# A minibinder against a Luteimonas TonB C-terminal domain-containing protein

The surface covered by the binder was a patch of strands and loops, part nonpolar and part charged, on a TonB C-terminal domain-containing protein from Luteimonas. All structures and binding effects here were computed rather than measured, and may be mistaken.

Target sequence: MTARRYACCILPCLAVALMACSHRTAGVQRAMVLPPMAQVHSVESNQRFLMASPIHDPDPTFPAGARLDGELRLCVGFVVDAEGAVRDVAADRAEQACADPADPAARPFVDAVTATLRNWRYFGGAVCTFPAGVDPDRDPRCEGAGVAVDAVPIRLRYTFTFSSERGGRVSRNTAGSAPAGSVR

Starting binder, a helical design of 72 residues: MNLEELFKRLNKFYFKNRKAAFEYIQKLYREFESEKDRLSPEEREAYEHLKEFLKKYPTEEAFSEYLYGPSQ

Here is the predicted structure of the unmutated complex.
């Protein structure tokens, strides 16, 4: 029996060491991509868009029994409806680095993401309408008196990068230098 | 109240009064906690969710940074 957690030696480590077997290291990292809809969404000069913010958004876990050597990146879009629920979860190939969701090798990962995201919940997106004479840029959170806030559906997009490596050591992403897109 | 209703109430309150949203979350948590021995399984799921949320964002400052970002 070989114990290979972070160890190079094969034979004698088992005789004296409490070292575990070499393990696959698996991880999931996500990053938000701002939706194109925000770039084309037209608001009046007295309006602002208030972005949806997560209430509950756990990361998907690495699917049990799935095989992966290296990385798999998924592009996943979904809609946050006006009540903050997630709908229309779909993986796609919006970015060239994203796996083809129809590839059988991607299927367990697409399924894991889809199942997880269906349970996500948000403070939904909104359009804020400001009273006459109020500069919207002075109230970016739409908190001022007389501001009307109307919930709207919003499309969001994330990338999910699954990783796994044979032979025991995989460089896990360190969230400490993580992009701001580790979601707030 | 179950998880679905909890999330709808949080979202609805957030649109009504974002300044008071953290206080409202704390209020709901205290209401659940006061009855924790009598919660149905569905209500317990909602209670545990609020509990985990407040562990992650234990102050109004942490909650605000979560929603609006730090000074980035």
């Amino acid at each position: 029996m070989t114990a290979r957690r972070y160890a190079c030696c094969i034979l004698p480590c088992l005789a004296v060491a409490l070292m575990a077997c070499s393990h696959r290291t698996a991880g999931v990292q996500r990053a938000m991509v701002l939706p194109p809809m925000a770039q084309v969404h037209s608001v009046e000069s007295n309006q602002r868009f208030l972005m949806a913010s997560p209430i509950h958004d756990p990361d998907p876990t690495f699917p049990a029994g799935a095989r992966l050597d290296g990385e798999l990146r998924l592009c996943v879009g979904f809609v946050v409806d006006a009540e903050g629920a997630v709908r229309d979860v779909a993986a796609d190939r919006a970015e060239q680095a994203c796996a083809d969701p129809a590839d059988p090798a991607a299927r367990p990962f697409v399924d894991a993401v889809t199942a997880t995201l269906r349970n996500w919940r948000y403070f939904g997106g909104a359009v804020c309408t400001f009273p006459a004479g109020v500069d919207p840029d002075r109230d970016p959170r739409c908190e001022g008196a007389g501001v009307a806030v109307d919930a709207v559906p919003i499309r969001l997009r994330y990338t999910f990068t699954f990783s796994s490596e044979r032979g025991g050591r995989v460089s896990r992403n360190t969230a400490g230098s993580a992009p701001a897109g580790s979601v707030r | 109240m179950n998880l679905e209703e909890l999330f709808k109430r949080l979202n609805k309150f957030y649109f009504k009064n974002r300044k008071a949203a953290f206080e409202y979350i704390q209020k709901l948590y205290r209401e659940f906690e006061s009855e924790k021995d009598r919660l149905s399984p569905e209500e317990r799921e909602a209670y545990e969710h609020l509990k985990e949320f407040l562990k992650k964002y234990p102050t109004e400052e942490a909650f605000s940074e979560y929603l609006y970002g730090p000074s980035q």

Each mutant was built from and compared with the template, meaning the best design up to that point. All replacements were in the binder.

## The first helix and adjoining loop

Phe7Gln/Phe15His was predicted to weaken binding sharply. In the binder's first helix, Phe7 had rested against target Ile55, His56 and Arg121, while Phe15 covered target Gly124, Gly125, Ala126, Val149 and Ala151. The mutant could not be placed reliably. Polar side chains probably suited these largely nonpolar surfaces poorly, though neither replacement was tested alone.

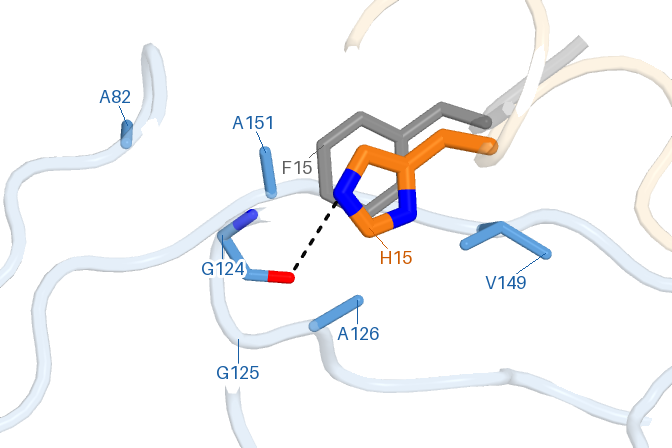
Phe15His near target Gly124, Ala126 and Ala151, with the old side chain gray, the new one orange and target residues blue. Here and below, any dashes link polar atoms that lie close in one sampled model; the description keeps to bonds found in a majority of the models.

With Asn11Asp/Lys19Tyr, the modelled interface deteriorated badly. Asn11 had hydrogen-bonded to the backbone of target Gly124, and loop residue Lys19 had lain against target Glu143. No convincing arrangement remained. Aspartate lacks asparagine's hydrogen-bond donor and tyrosine lacks lysine's positive charge, so either could have contributed.

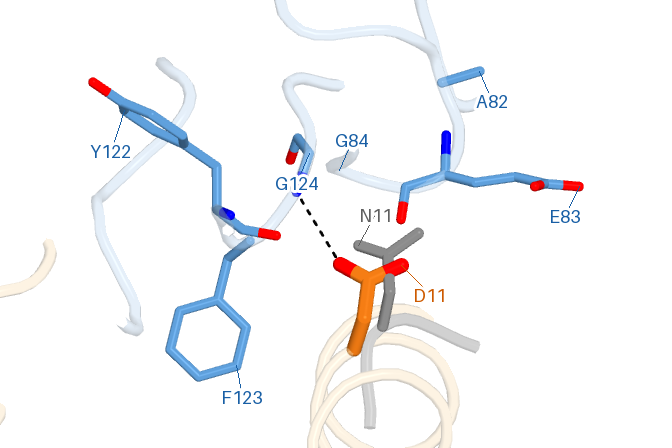
Asn11Asp beside target Glu83, Phe123 and Gly124.

Tyr14Glu/Phe15Val brought a large predicted loss. The binder no longer settled into a dependable position without the rings that had met target Phe123 and the Gly124 patch. A charge beside Phe123, the short reach of valine, or both may have been responsible.

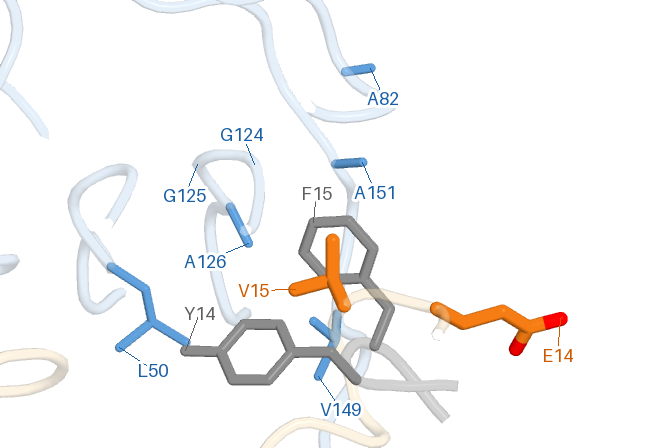
Tyr14Glu/Phe15Val with target Leu50, Gly124, Ala126 and Ala151.

Tyr14Phe alone left predicted binding essentially unchanged, and the template stood. The ring still met target Phe123, suggesting that the hydroxyl was dispensable. Elsewhere, hydrogen bonds disappeared between binder Arg18 and the backbone of target Cys142, and between the backbone of binder Leu67 and target Ser53, at no evident cost.

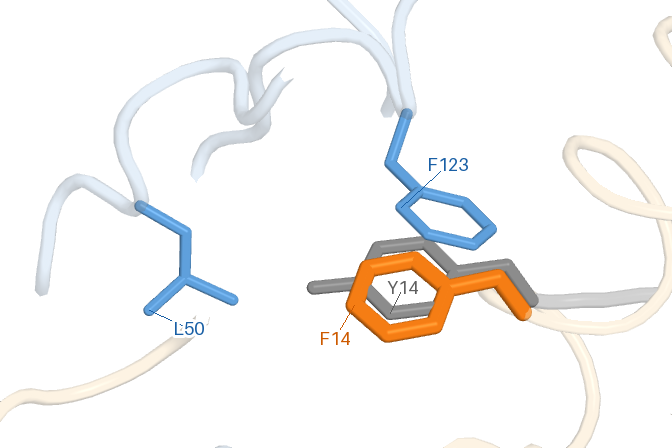
Tyr14Phe next to target Leu50 and Phe123.

## Around target Phe123 and Arg141

Predicted binding was greatly reduced by Phe63Val/Ser64Glu. From the fourth helix, Phe63 had pressed on target Phe123 and Ser64 had hydrogen-bonded to target Arg141. Glutamate could in principle pair with that arginine, but the mutant's placement was too uncertain to tell. Shrinking the ring to valine may have left a gap, although the two effects could not be separated.

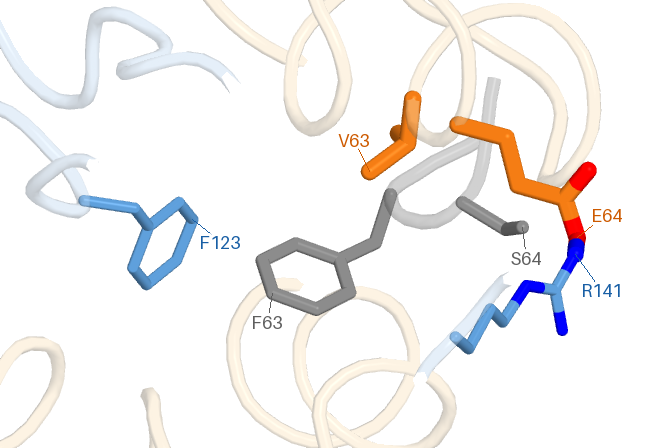
Phe63Val/Ser64Glu alongside target Phe123 and Arg141.

Arg18Gln caused a steep predicted loss by itself. From the loop after the first helix, Arg18 had hydrogen-bonded to the backbone of target Arg141 and Cys142 and leaned on Cys142. With glutamine, no trustworthy complex emerged. Arginine's length and charged, hydrogen-donating tip probably served these backbone carbonyls in a way the shorter amide could not.

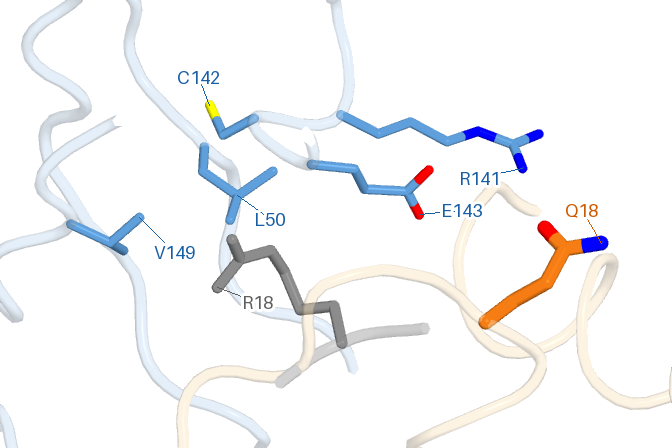
Arg18Gln, with the mutant overlaid on the template's pose, near target Arg141, Cys142 and Glu143.

## The Gly124 patch and its neighbors

Phe15Met was predicted to strengthen binding greatly, and this mutant became the template. Methionine kept the contacts with target Gly124, Ala126 and Ala151 but gave up Gly125 and Val149, so added contact did not explain the gain. A flexible nonpolar chain may have fitted these small residues better than a rigid ring, while offering more reach than valine and less polarity than histidine.

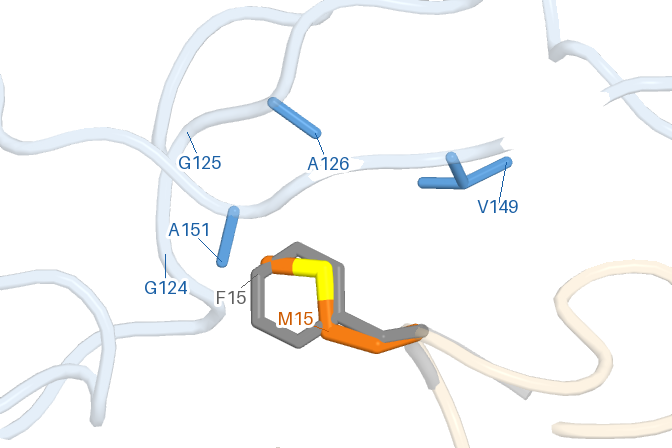
Phe15Met, with the old binder overlaid on the new pose, by target Gly124, Gly125, Ala126, Val149 and Ala151.

On this template, Tyr14Phe/Arg18Met reduced predicted binding severely and left the binder's position unresolved. Tyr14 had met target Phe123, while Arg18 had bonded to the backbone of target Arg141 and Cys142 and touched Cys142 and Val149. Because Tyr14Phe had been neutral earlier, Arg18Met was the likelier cause: methionine is long but cannot donate those hydrogen bonds.

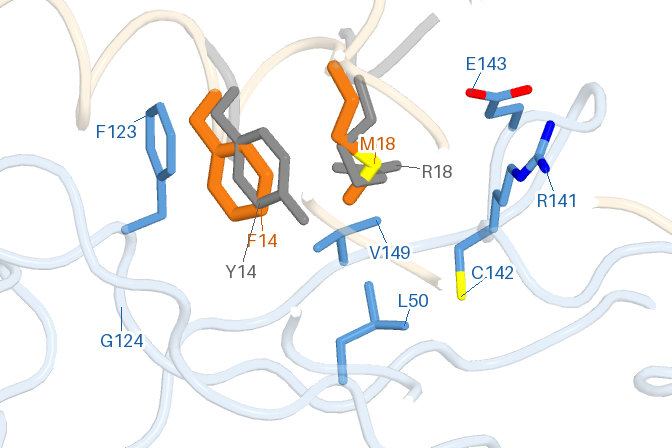
Tyr14Phe/Arg18Met among target Phe123, Arg141, Cys142 and Val149.

## Between target Ile55 and Phe123

The modelled interface improved with Phe7Leu/Leu67Ile, and both replacements joined Met15 in the template. Leu7 retained the contacts with target Ile55, His56 and Arg121. Ile67 stayed against target Phe123, without Leu67's backbone hydrogen bond to target Ser53. The binder also shifted: its His49, in the third helix, gained a hydrogen bond to the backbone of target Ile55, and its Glu4 lost a salt bridge to target Arg121. The reshaped nonpolar side chains may have allowed better seating, but neither could be credited individually.

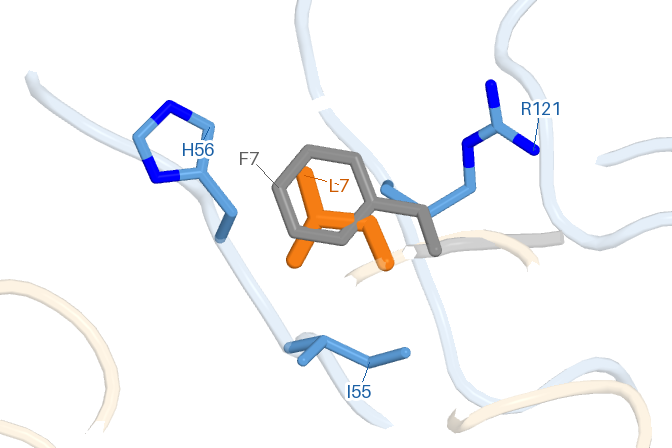
Phe7Leu against target Ile55, His56 and Arg121.

Ile25Arg produced a heavy predicted loss, with no credible binding geometry. Ile25, in the second helix, had only grazed target Phe123, so that contact hardly explained the result. Arginine may have disturbed the binder's own packing or brought charge too near the nonpolar interface.

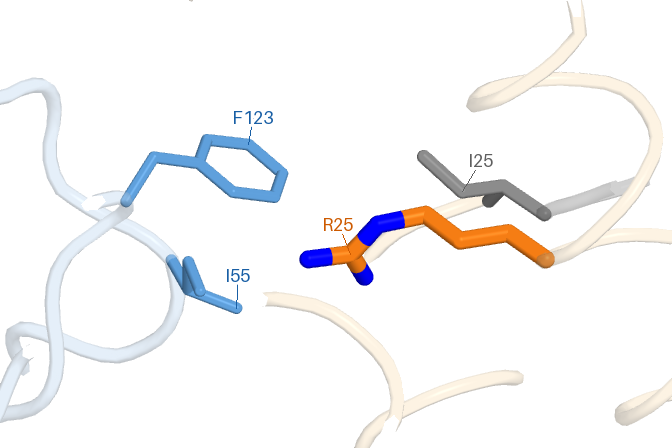
Ile25Arg near target Ile55 and Phe123.

## The edge at target Arg141 and Glu143

Ser64Ala made no appreciable difference to predicted binding and was not retained. The hydrogen bond to target Arg141 gave way to a glancing contact, suggesting that it contributed little. Binder Phe53 gained contact with target Phe123, possibly offsetting both the close approach of binder Lys8 to the like-charged target Arg121 and the loss of binder Lys19's backbone hydrogen bond to target Glu143.

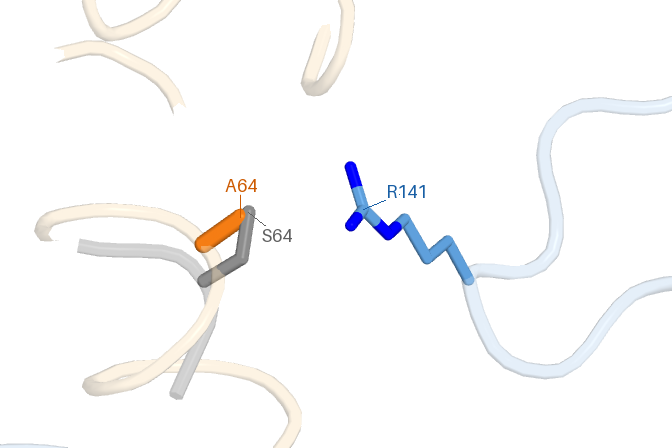
Ser64Ala beside target Arg141.

Predicted binding was about the same with Lys19Pro, so the template was kept. Proline still lay against target Glu143, without lysine's charge or its backbone hydrogen bond, implying that neither was essential. Binder Met15 lost touch with target Ala126, while binder Phe53 again reached target Phe123 and binder Lys8 neared target Arg121.

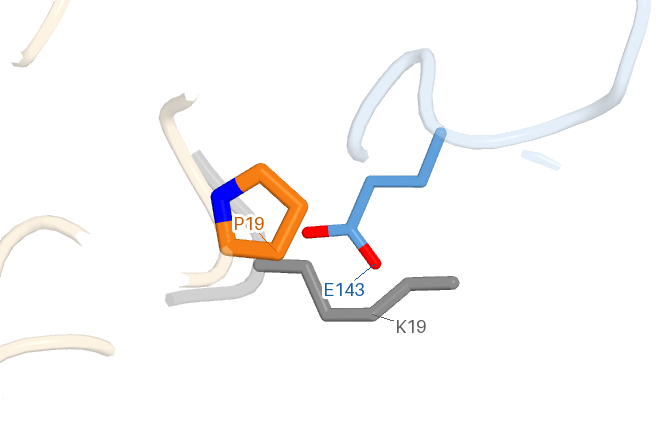
Lys19Pro next to target Glu143.

## The nonpolar contacts of the first and fourth helices

Leu7Arg was predicted to weaken binding drastically, and the complex became ill-defined. Leucine had nestled against target Ile55, His56 and Arg121. Arginine probably put a positive charge against the nonpolar Ile55 and close to Arg121, a reading consistent with the earlier loss when a mutant carried glutamine here.

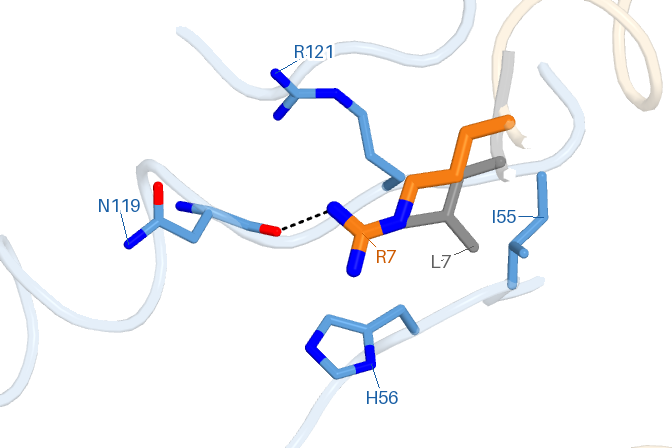
Leu7Arg facing target Ile55, His56 and Arg121.

With Phe63Leu/Ile67Thr, the modelled interface deteriorated greatly. Both original side chains had contacted target Phe123, and the mutant lacked a well-supported position. Removing the ring, adding a hydroxyl, or both may have spoiled this nonpolar cluster.

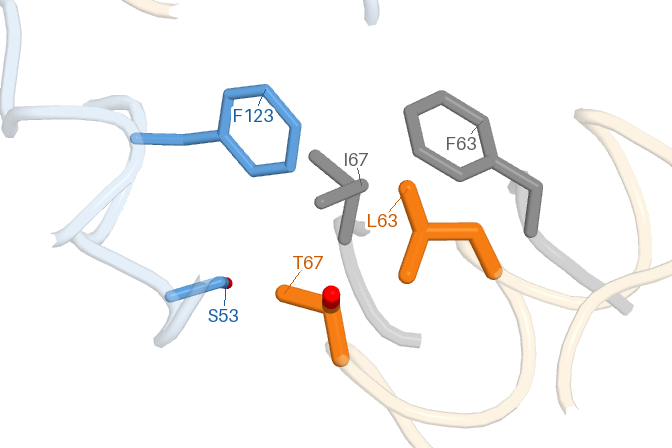
Phe63Leu/Ile67Thr, with the mutant overlaid on the template's pose, near target Ser53 and Phe123.

Phe63Met also gave a large predicted loss. Methionine still reached target Phe123, and binder Ile67 gained contact with target Ser53, but binder His49 lost its hydrogen bond to the backbone of target Ile55. Together with the mutants carrying valine and leucine here, this suggested that position 63 needed a ring's shape or bulk as well as nonpolar character.

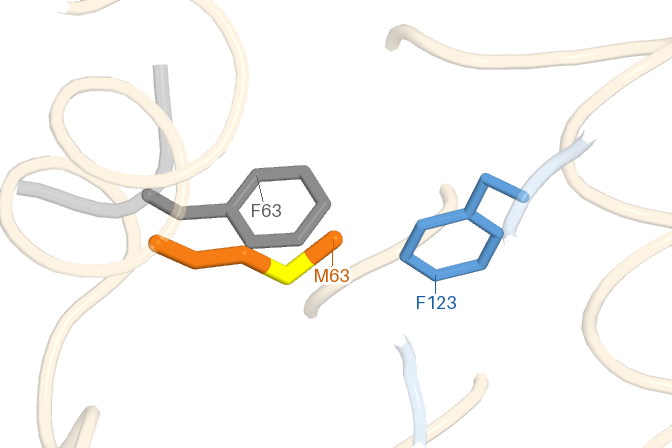
Phe63Met against target Phe123.

## The whole interface

The best design was Phe7Leu/Phe15Met/Leu67Ile, with a confidently modelled interface and predicted binding far better than at the start.

Final binder: MNLEELLKRLNKFYMKNRKAAFEYIQKLYREFESEKDRLSPEEREAYEHLKEFLKKYPTEEAFSEYIYGPSQ

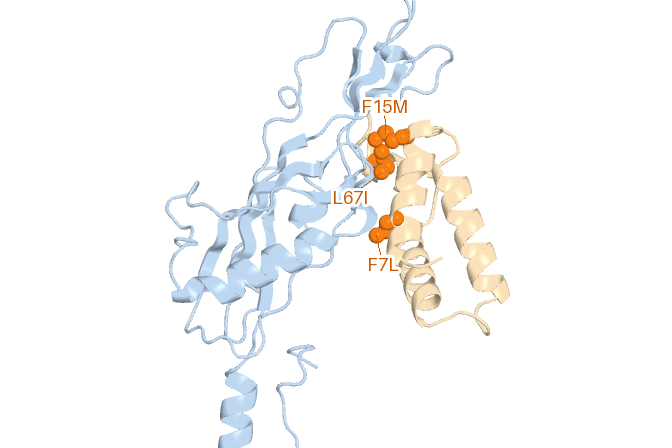
The final complex, with the target pale blue, the binder pale orange and the side chains that differ from the start as orange spheres.

The predictions favored nonpolar coverage of three target sites: leucine at binder position 7 against Ile55, methionine at 15 over the Gly124 patch, and a cluster around Phe123. That cluster comprised phenylalanine at binder position 63, tyrosine or phenylalanine at 14, and isoleucine at 67, although Ile67 and Leu7 were only tested together.

Among the binder's polar residues, the predictions most clearly favored Arg18, bonded to the backbone of target Arg141 and Cys142. Binder Asn11, bonded to the backbone of target Glu83 and Gly124, also looked worth keeping, though it was never changed alone. Binder positions 19 and 64 tolerated proline and alanine, respectively. The replacements to avoid, by these predictions, were arginine at 7 or 25, glutamine or methionine at 18, loss of the ring at 63 and, less certainly, polar side chains at the other nonpolar contacts.